# Reading a minibinder's interface with a DUF1934 protein

The surface this binder covers is built mostly from beta strands, with aromatic and aliphatic side chains bordered by polar groups and loops. It belongs to a DUF1934 domain-containing protein from Porcincola intestinalis.

Target sequence: MNETGGTNPIMKATDTQNVTVHVRAIRQMPGGETDQMETTASGILRTRGNRRYLFYSEKSEDGAETRTVIKFDQRSAQLTRNGQISSVFVFDEAQHCRSSYTAPLTSFLVDIDTERYLLEEDEQHLRLTIHYRLSVEGSSPAGCQTEIKIRLL

The 66-residue starting binder: MIVRVRDGRARRAFRVRRSSSSGDRVLHEVPDAYLLVTRRPDGSLLVAEIAPHRFGSVKYLEAEPR

This is the structural model for those sequences.
Amino acid sequence: MNETGGTNPIMKATDTQNVTVHVRAIRQMPGGETDQMETTASGILRTRGNRRYLFYSEKSEDGAETRTVIKFDQRSAQLTRNGQISSVFVFDEAQHCRSSYTAPLTSFLVDIDTERYLLEEDEQHLRLTIHYRLSVEGSSPAGCQTEIKIRLL
Amino acid sequence: MIVRVRDGRARRAFRVRRSSSSGDRVLHEVPDAYLLVTRRPDGSLLVAEIAPHRFGSVKYLEAEPR
């Protein structure tokens, strides 16, 4: 159906925007040291109602691709990575996350407790900041932070 | 403690900051990852370098022969 003179409703496509993505991941070490990783990628941000979906990929030198989907809103994020590993992380201050990582030769448990979840946005940028505690196979929890900066192009 | 492994033909060493054991597994906390060492039924060791705080990296290494 077409809006002749603008009167009929038209189904809208999902809002989709090209973005740049900067991820900074930090783990606190005993004794005050920190371990840091940064990555930069091109990606796509889709907006549907109150929820956003960030898609980006990373490619290793051998051509293997890892695809990341981050589904997020003002309260929580679900991060899914697919490649040689299958995993789902949930970051939500109200919810403990226990995830089973499955890899070709091993599987293991990761536990996540989210201490702080903050989404900041303006017309050209979104910044997601997550403070959480992580343990692997029942290890002592380690303090971790993730900052995901999204710039709309 | 130092854990020594091979990454293909390269030799690597990890300074272990903390370890824990459960069943046939030992988890070593190292500066930028975890090493999950699993003893298989045949007595061999499976060494996995994992970094879940970096969202899911896993690399398999070989225990260094004595």

Every structure and outcome here is computed, and none is measured. Each trial edits the running best, initially the starting binder. Residues belong to the binder unless marked as the target's.

## The binder's strands and its 53–55 loop

Q: Trial 1 is E29->H + D32->Y + L36->P + F55->L. E29 has no stable contact, D32 is near target D35, L36 touches target F108, and F55 nestles among target L79, R81, F89, F91 and T146. How would you characterise the outcome?

A: Predicted binding is impaired, and the model cannot place the binder reliably. Proline may disrupt its strand, though no edit can be singled out.

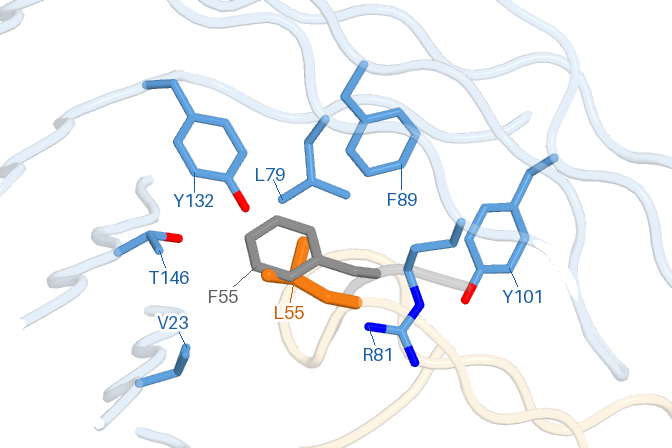
F55->L near target L79, R81 and F89, with the old side chain gray, the new one orange and target residues blue. Dashes in these pictures mark polar contacts in a single prediction; the description keeps to bonds found in a majority of the models.

Q: Trial 2 is R25->K + V30->I + L36->A + P52->V. R25 bonds to target S107 and E137, V30 grazes target M29, L36 touches target F108, and P52 meets target Y101 and L134. What is the net effect?

A: A large predicted loss, with no dependable pose to explain it.

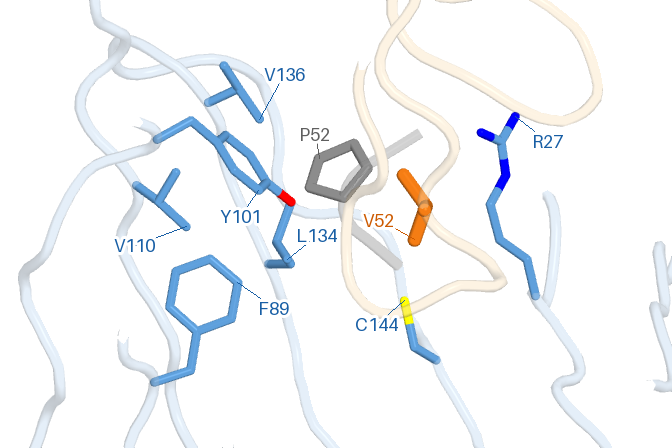
P52->V near target R27, Y101 and L134.

Q: Trial 3 is E29->Y + L46->I + H53->Y + F55->Y. E29 is free, L46 touches target L105, H53 meets target R27 and D35, and F55 occupies its largely hydrophobic pocket. Is my colleague right to expect poorer binding?

A: Yes, in the prediction. The pose is uncertain, so a poor fit for tyrosine's hydroxyl in the pocket is only a guess.

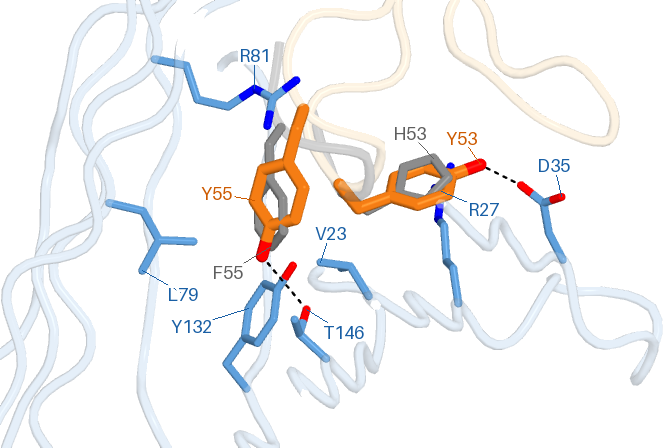
F55->Y + H53->Y near target R27, D35 and L79.

Q: Trial 4 is R17->P + L27->F + P31->E + R54->M. R17 and P31 brush target P30 and M29 respectively, L27 touches target V136 and S139, and R54 lies against target M37. My supervisor asks: is this a better binder?

A: No, it is predicted to be poorer. No trustworthy arrangement emerges, leaving the cause open.

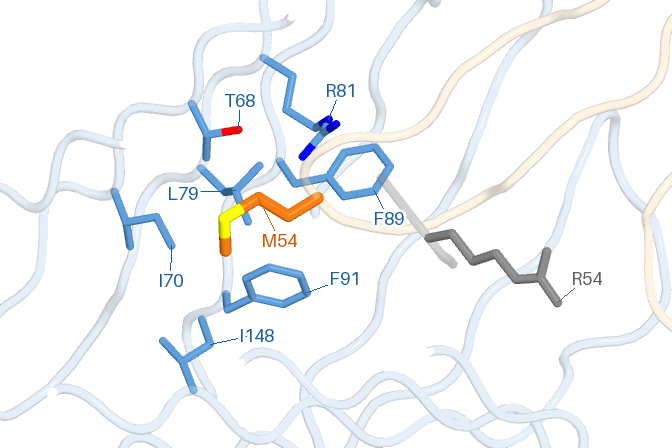
R54->M near target L79, F89 and F91.

## Around target F108 and V136

Q: Trial 5 is L36->N, replacing a leucine that rests on target F108. Is this a weaker or stronger partner?

A: Weaker, the model suggests. Asparagine leaves the ring and only skims target T106. A polar amide is probably a poor cover for an aromatic surface.

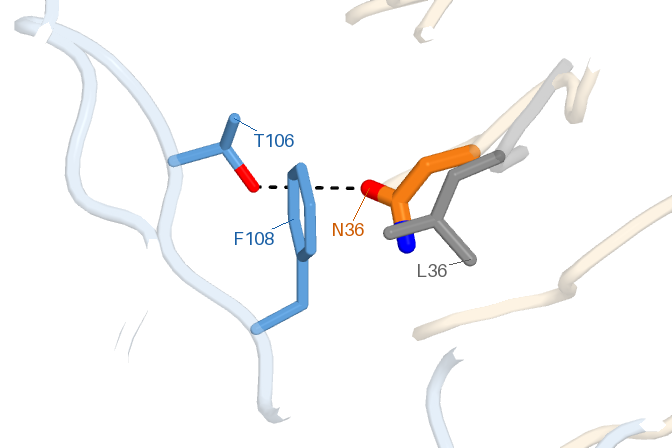
L36->N beside target T106 and F108.

Q: Trial 6 is L27->A, at a contact with target V136 and S139. What happens to binding?

A: It is predicted to go down. Alanine still reaches target V136 but not S139, so leucine's length likely helps cover this edge.

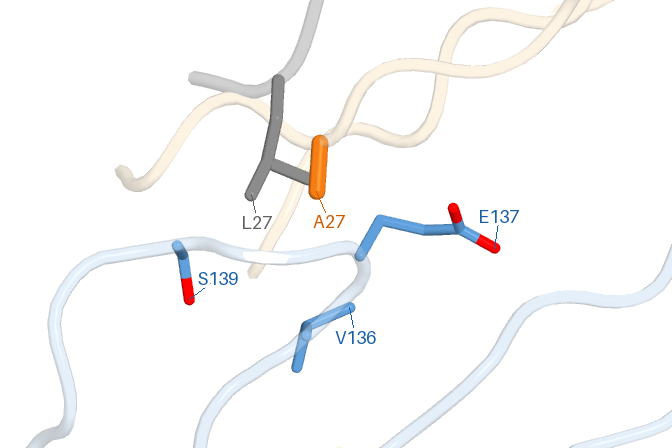
L27->A beside target V136 and S139.

Q: Trial 7 is P31->Q + Y34->E + I50->S + P52->F. In order, the old residues touch target M29 (lightly), V136, F108, and Y101 with L134. How would you describe the result?

A: Impaired binding is predicted. Q31 reaches target E33, F52 meets target R27, L134 and V136, and S50 and A48 touch target F108. However, both position 34 and L27 lose target V136. Thinner hydrophobic cover may outweigh the gains.

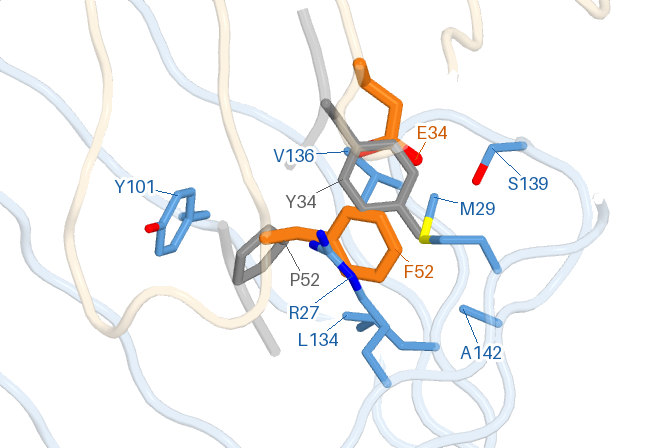
P52->F + Y34->E near target M29, L134 and V136.

## The loop and the pocket

Q: Trial 8 is R25->P + H53->I + F55->H + Y60->F. R25 bonds to target S107 and E137, H53 meets target R27 and D35, F55 sits in the pocket, and Y60 lies on target P104 and L105, bonding to the latter's backbone. What is the overall effect?

A: A large computed loss, without a reliable pose. Several hydrogen-bonding groups disappear together, so their individual worth stays unclear.

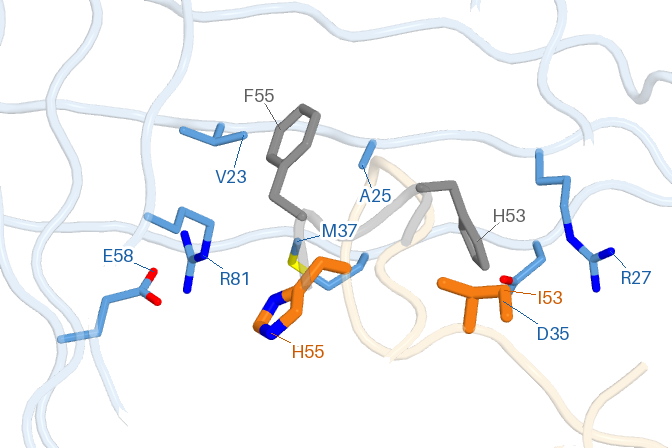
F55->H + H53->I near target R27, D35 and R81.

Q: Trial 9 is R54->P, removing an arginine that lies against target M37. My colleague expects poorer binding; do you agree?

A: No, it is predicted to bind far more strongly, and becomes the running best. P54 settles against target F89, F91, Y132 and L134. F55 gives up target F89 while gaining V23 and M37, and G56's backbone bonds to target R81. Proline's rigid, nonpolar ring probably shapes this version of the loop to fit the pocket.

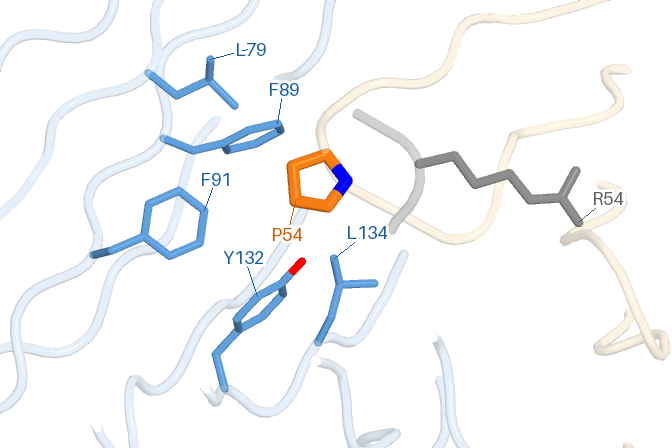
R54->P beside target F89, F91, Y132 and L134.

Q: Trial 10 is H53->G, where histidine now touches target A25 and M37. Could you check for my supervisor whether this binds better?

A: No, the model makes it poorer. Glycine holds no lasting contact. Despite gains elsewhere, P54 loses target L134, and the backbone bonds from F55 and G56 to target R81 vanish. Histidine may brace the proline-containing loop.

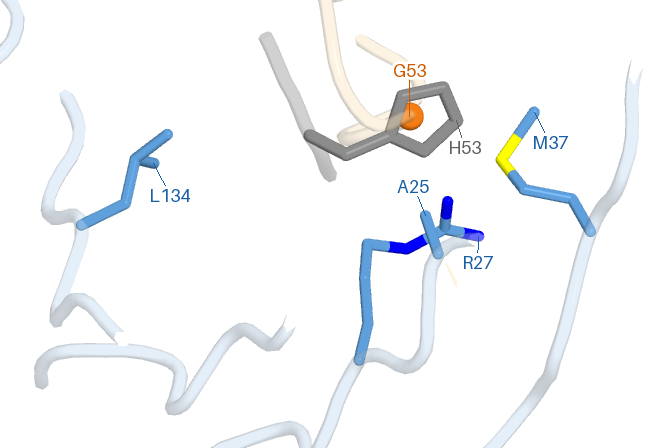
H53->G near target A25 and M37.

Q: Trial 11 is F55->L. The ring touches target V23, M37, L79 and T146, and its backbone bonds to target R81. Is the variant weaker or stronger?

A: Weaker, by prediction. Leucine keeps only target V23, and is likely too small to fill the space.

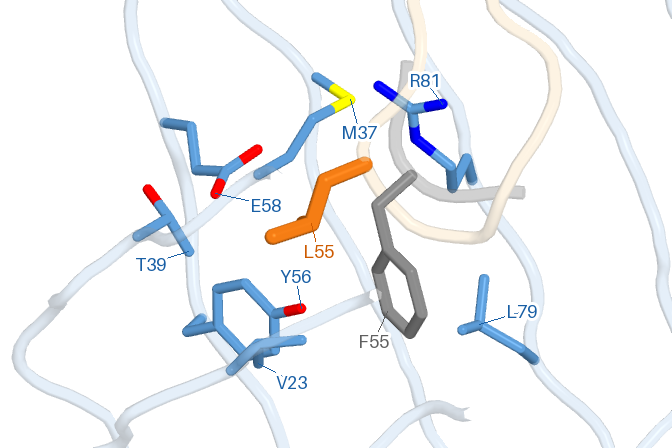
F55->L near target V23, M37 and L79.

Q: Trial 12 is R17->S + R18->S + P52->W + G56->L. R17 touches target M29, R18 bonds to target S140, P52 touches target R27, and G56's backbone bonds to target R81 and Y101. What becomes of binding?

A: It is predicted to fall sharply. Neither serine holds a contact, while W52 spreads over target A25, R27, D35 and C144, and L56 adds target F89, Y101 and L134. Losing the arginines or crowding the loop could be responsible.

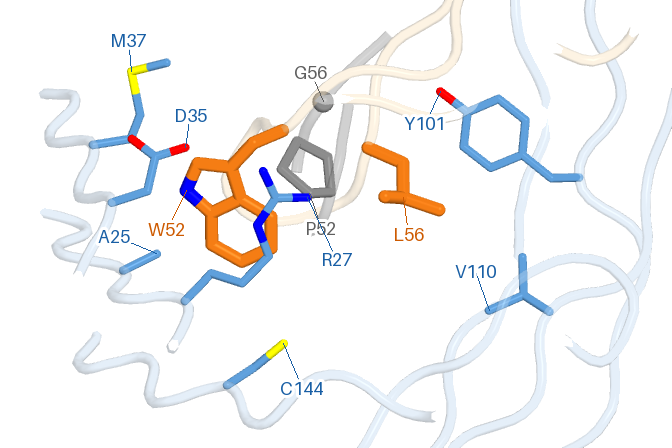
G56->L + P52->W near target R27, D35 and Y101.

## The target's flanking loops

Q: Trial 13 is R18->H + V30->D + A48->Y + Y60->H. R18 bonds to target S140, V30 and A48 graze target M29 and T106 respectively, and Y60 covers target P104 and L105. How would you characterise this one?

A: Predicted binding is severely impaired. The placement is too uncertain to reveal why.

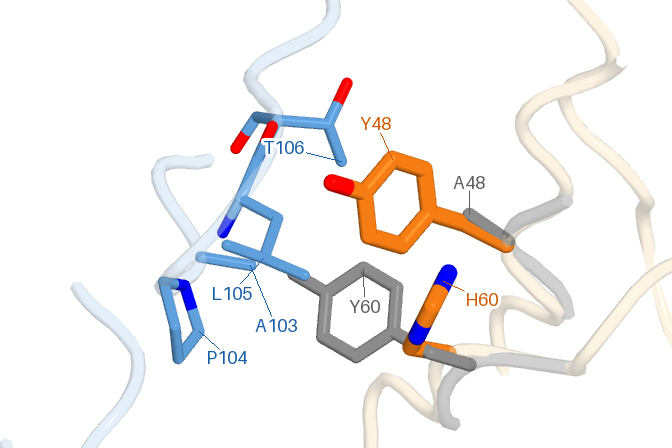
Y60->H + A48->Y near target P104, L105 and T106.

Q: Trial 14 is R17->M + R25->H + V30->I + Y34->G. R17 and, faintly, V30 touch target M29; R25 bonds to target T106, S107 and E137; Y34 covers target V136 and S139. What is the net effect?

A: A heavy predicted loss, with no settled pose. Removing a salt bridge and an aromatic ring together may contribute.

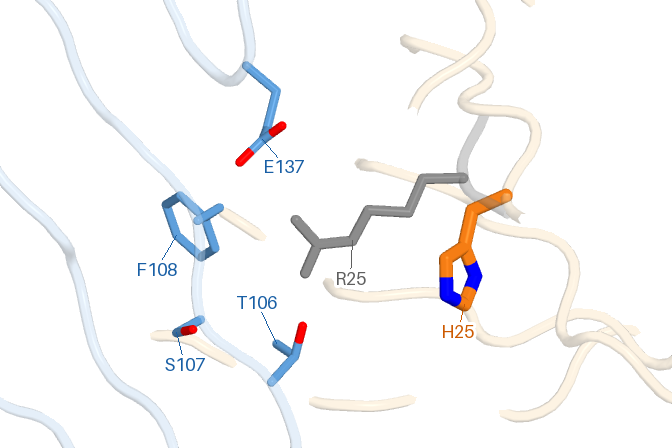
R25->H near target T106, S107 and E137.

## The pocket and its rim

Q: Trial 15 is H53->G + P54->R + G56->L + R66->E. H53 touches target A25 and M37; P54 meets target F89, F91, Y132 and L134; G56 bonds to target R81 and Y101; R66 is free. Is my colleague right that this binds more poorly?

A: No, it is predicted to bind more strongly, and all four edits enter the running best. G53's backbone bonds to target T146, and R54 lies along target M37 and T39, bonding to T39 and the E38 backbone. L56 keeps its backbone bonds and covers target F89, Y101, F108 and L134. E66 stays free, while E29 gains a bond to target S140.

Leucine may take over proline's hydrophobic role, freeing the loop to make polar contacts. No edit earns sole credit: G53 and L56 both appeared in losing variants, so context seems to matter.

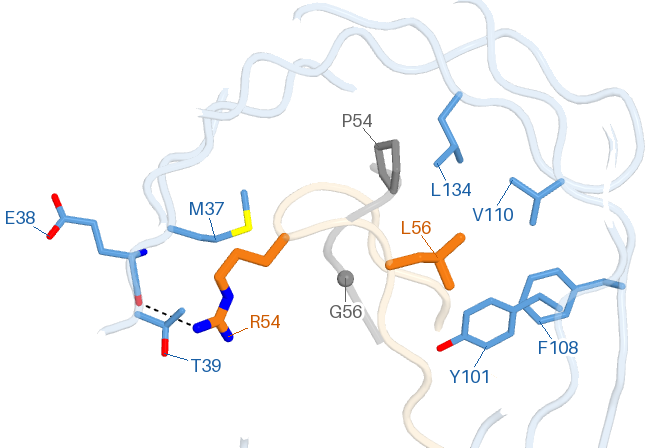
P54->R + G56->L near target M37, T39, Y101 and F108.

Q: Trial 16 is E29->I, where glutamate now bonds to the side chain and backbone of target S140. My supervisor wonders: is this the better binder?

A: No, it is computed to be far poorer. Isoleucine touches target P30 instead, L27 loses target S139, and D32 loses its bond to target R27. A nonpolar side chain cannot accept the hydrogen bonds that probably secure this edge.

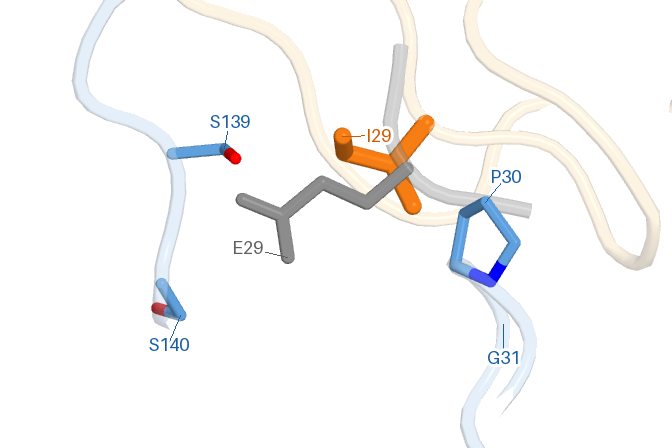
E29->I near target P30 and S140.

Q: Trial 17 is R17->K + L36->I + I50->M + L56->R. R17 touches target P30 and G31, L36 and I50 share target F108, I50 also meets target V136, and L56 covers the patch around target Y101. Weaker or stronger?

A: Much weaker in the model, and the binder shifts. I36 and M50 retain target F108, while K17 only brushes target G31. R56 leaves the patch and pairs with target E58, close to the target's positive R81. The salt bridge likely cannot repay the lost burial, though the other edits may contribute.

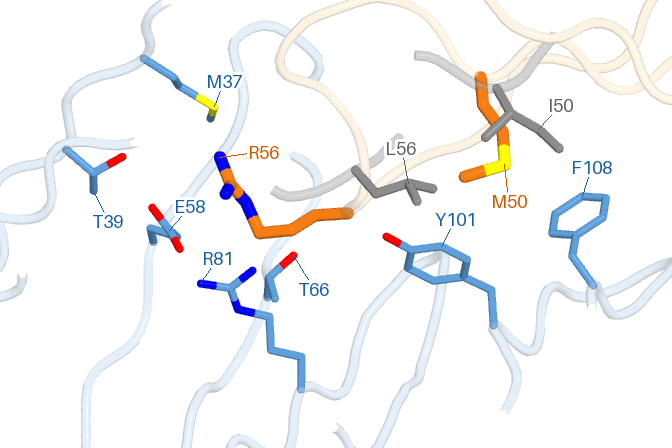
L56->R + I50->M near target E58, R81, Y101 and F108.

Q: Trial 18 is R18->Y + P52->D + F55->L + L56->Y. R18 skims target S140, P52 meets target R27, M29, L134 and A142, F55 fills the pocket, and L56 covers the adjoining patch. What happens to binding?

A: It is expected to drop steeply, and no convincing pose forms. F55->L already hurt alone, and aspartate may suit these mostly nonpolar neighbours badly.

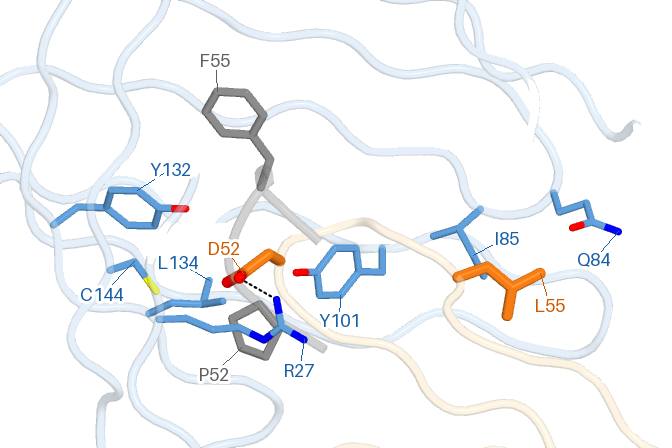
P52->D + F55->L near target R27, Y101 and L134.

Q: Trial 19 is Y34->F. Tyrosine touches target M29, P30, V136 and S139, and hydrogen-bonds to target S139, S140 and A142. How would you describe the outcome?

A: Predicted binding is essentially unchanged, so Y34 stays. Phenylalanine keeps the packing without the hydrogen bonds, suggesting that the ring matters more than the hydroxyl.

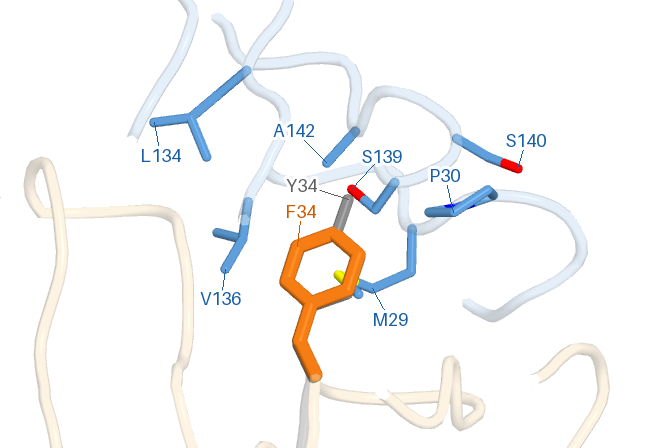
Y34->F beside target M29, V136 and S139.

## What this surface asks of a binder

The overall best comes from trial 15 and is predicted to bind far better than the start. It carries H53->G + G56->L + R66->E, with position 54 back at arginine.

Final sequence: MIVRVRDGRARRAFRVRRSSSSGDRVLHEVPDAYLLVTRRPDGSLLVAEIAPGRFLSVKYLEAEPE

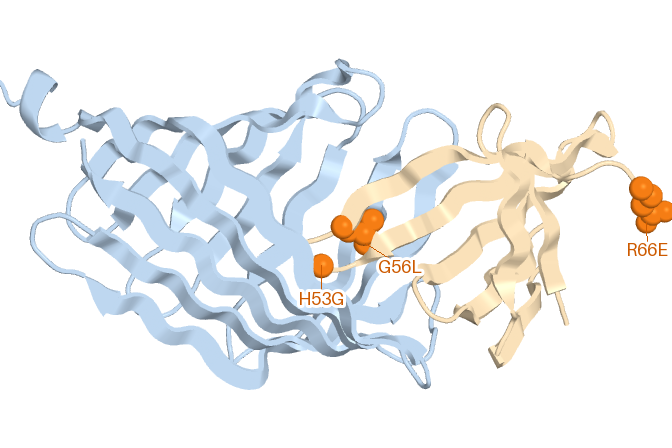
The final complex, with the target pale blue, the binder pale orange and side chains differing from the start as orange spheres.

The predictions favor a hydrophobic centre: phenylalanine at 55 against target L79, F89 and F91, leucine at 56 over target Y101 and L134, and leucine at 36 on target F108. Positions 53 to 56 are best judged together, since proline at 54 helps in one setting and arginine serves in another.

At the rim, they favor leucine at 27 and an aromatic ring at 34 over target V136, with a hydrogen-bond acceptor such as glutamate at 29 for target S140. R25, I50, P52 and Y60 also hold contacts, though none is tested alone.

They disfavor shrinking 27 or 55, making 36 polar, and making 29 nonpolar once it engages target S140. Less certainly, they also disfavor a charge at 52 or 56.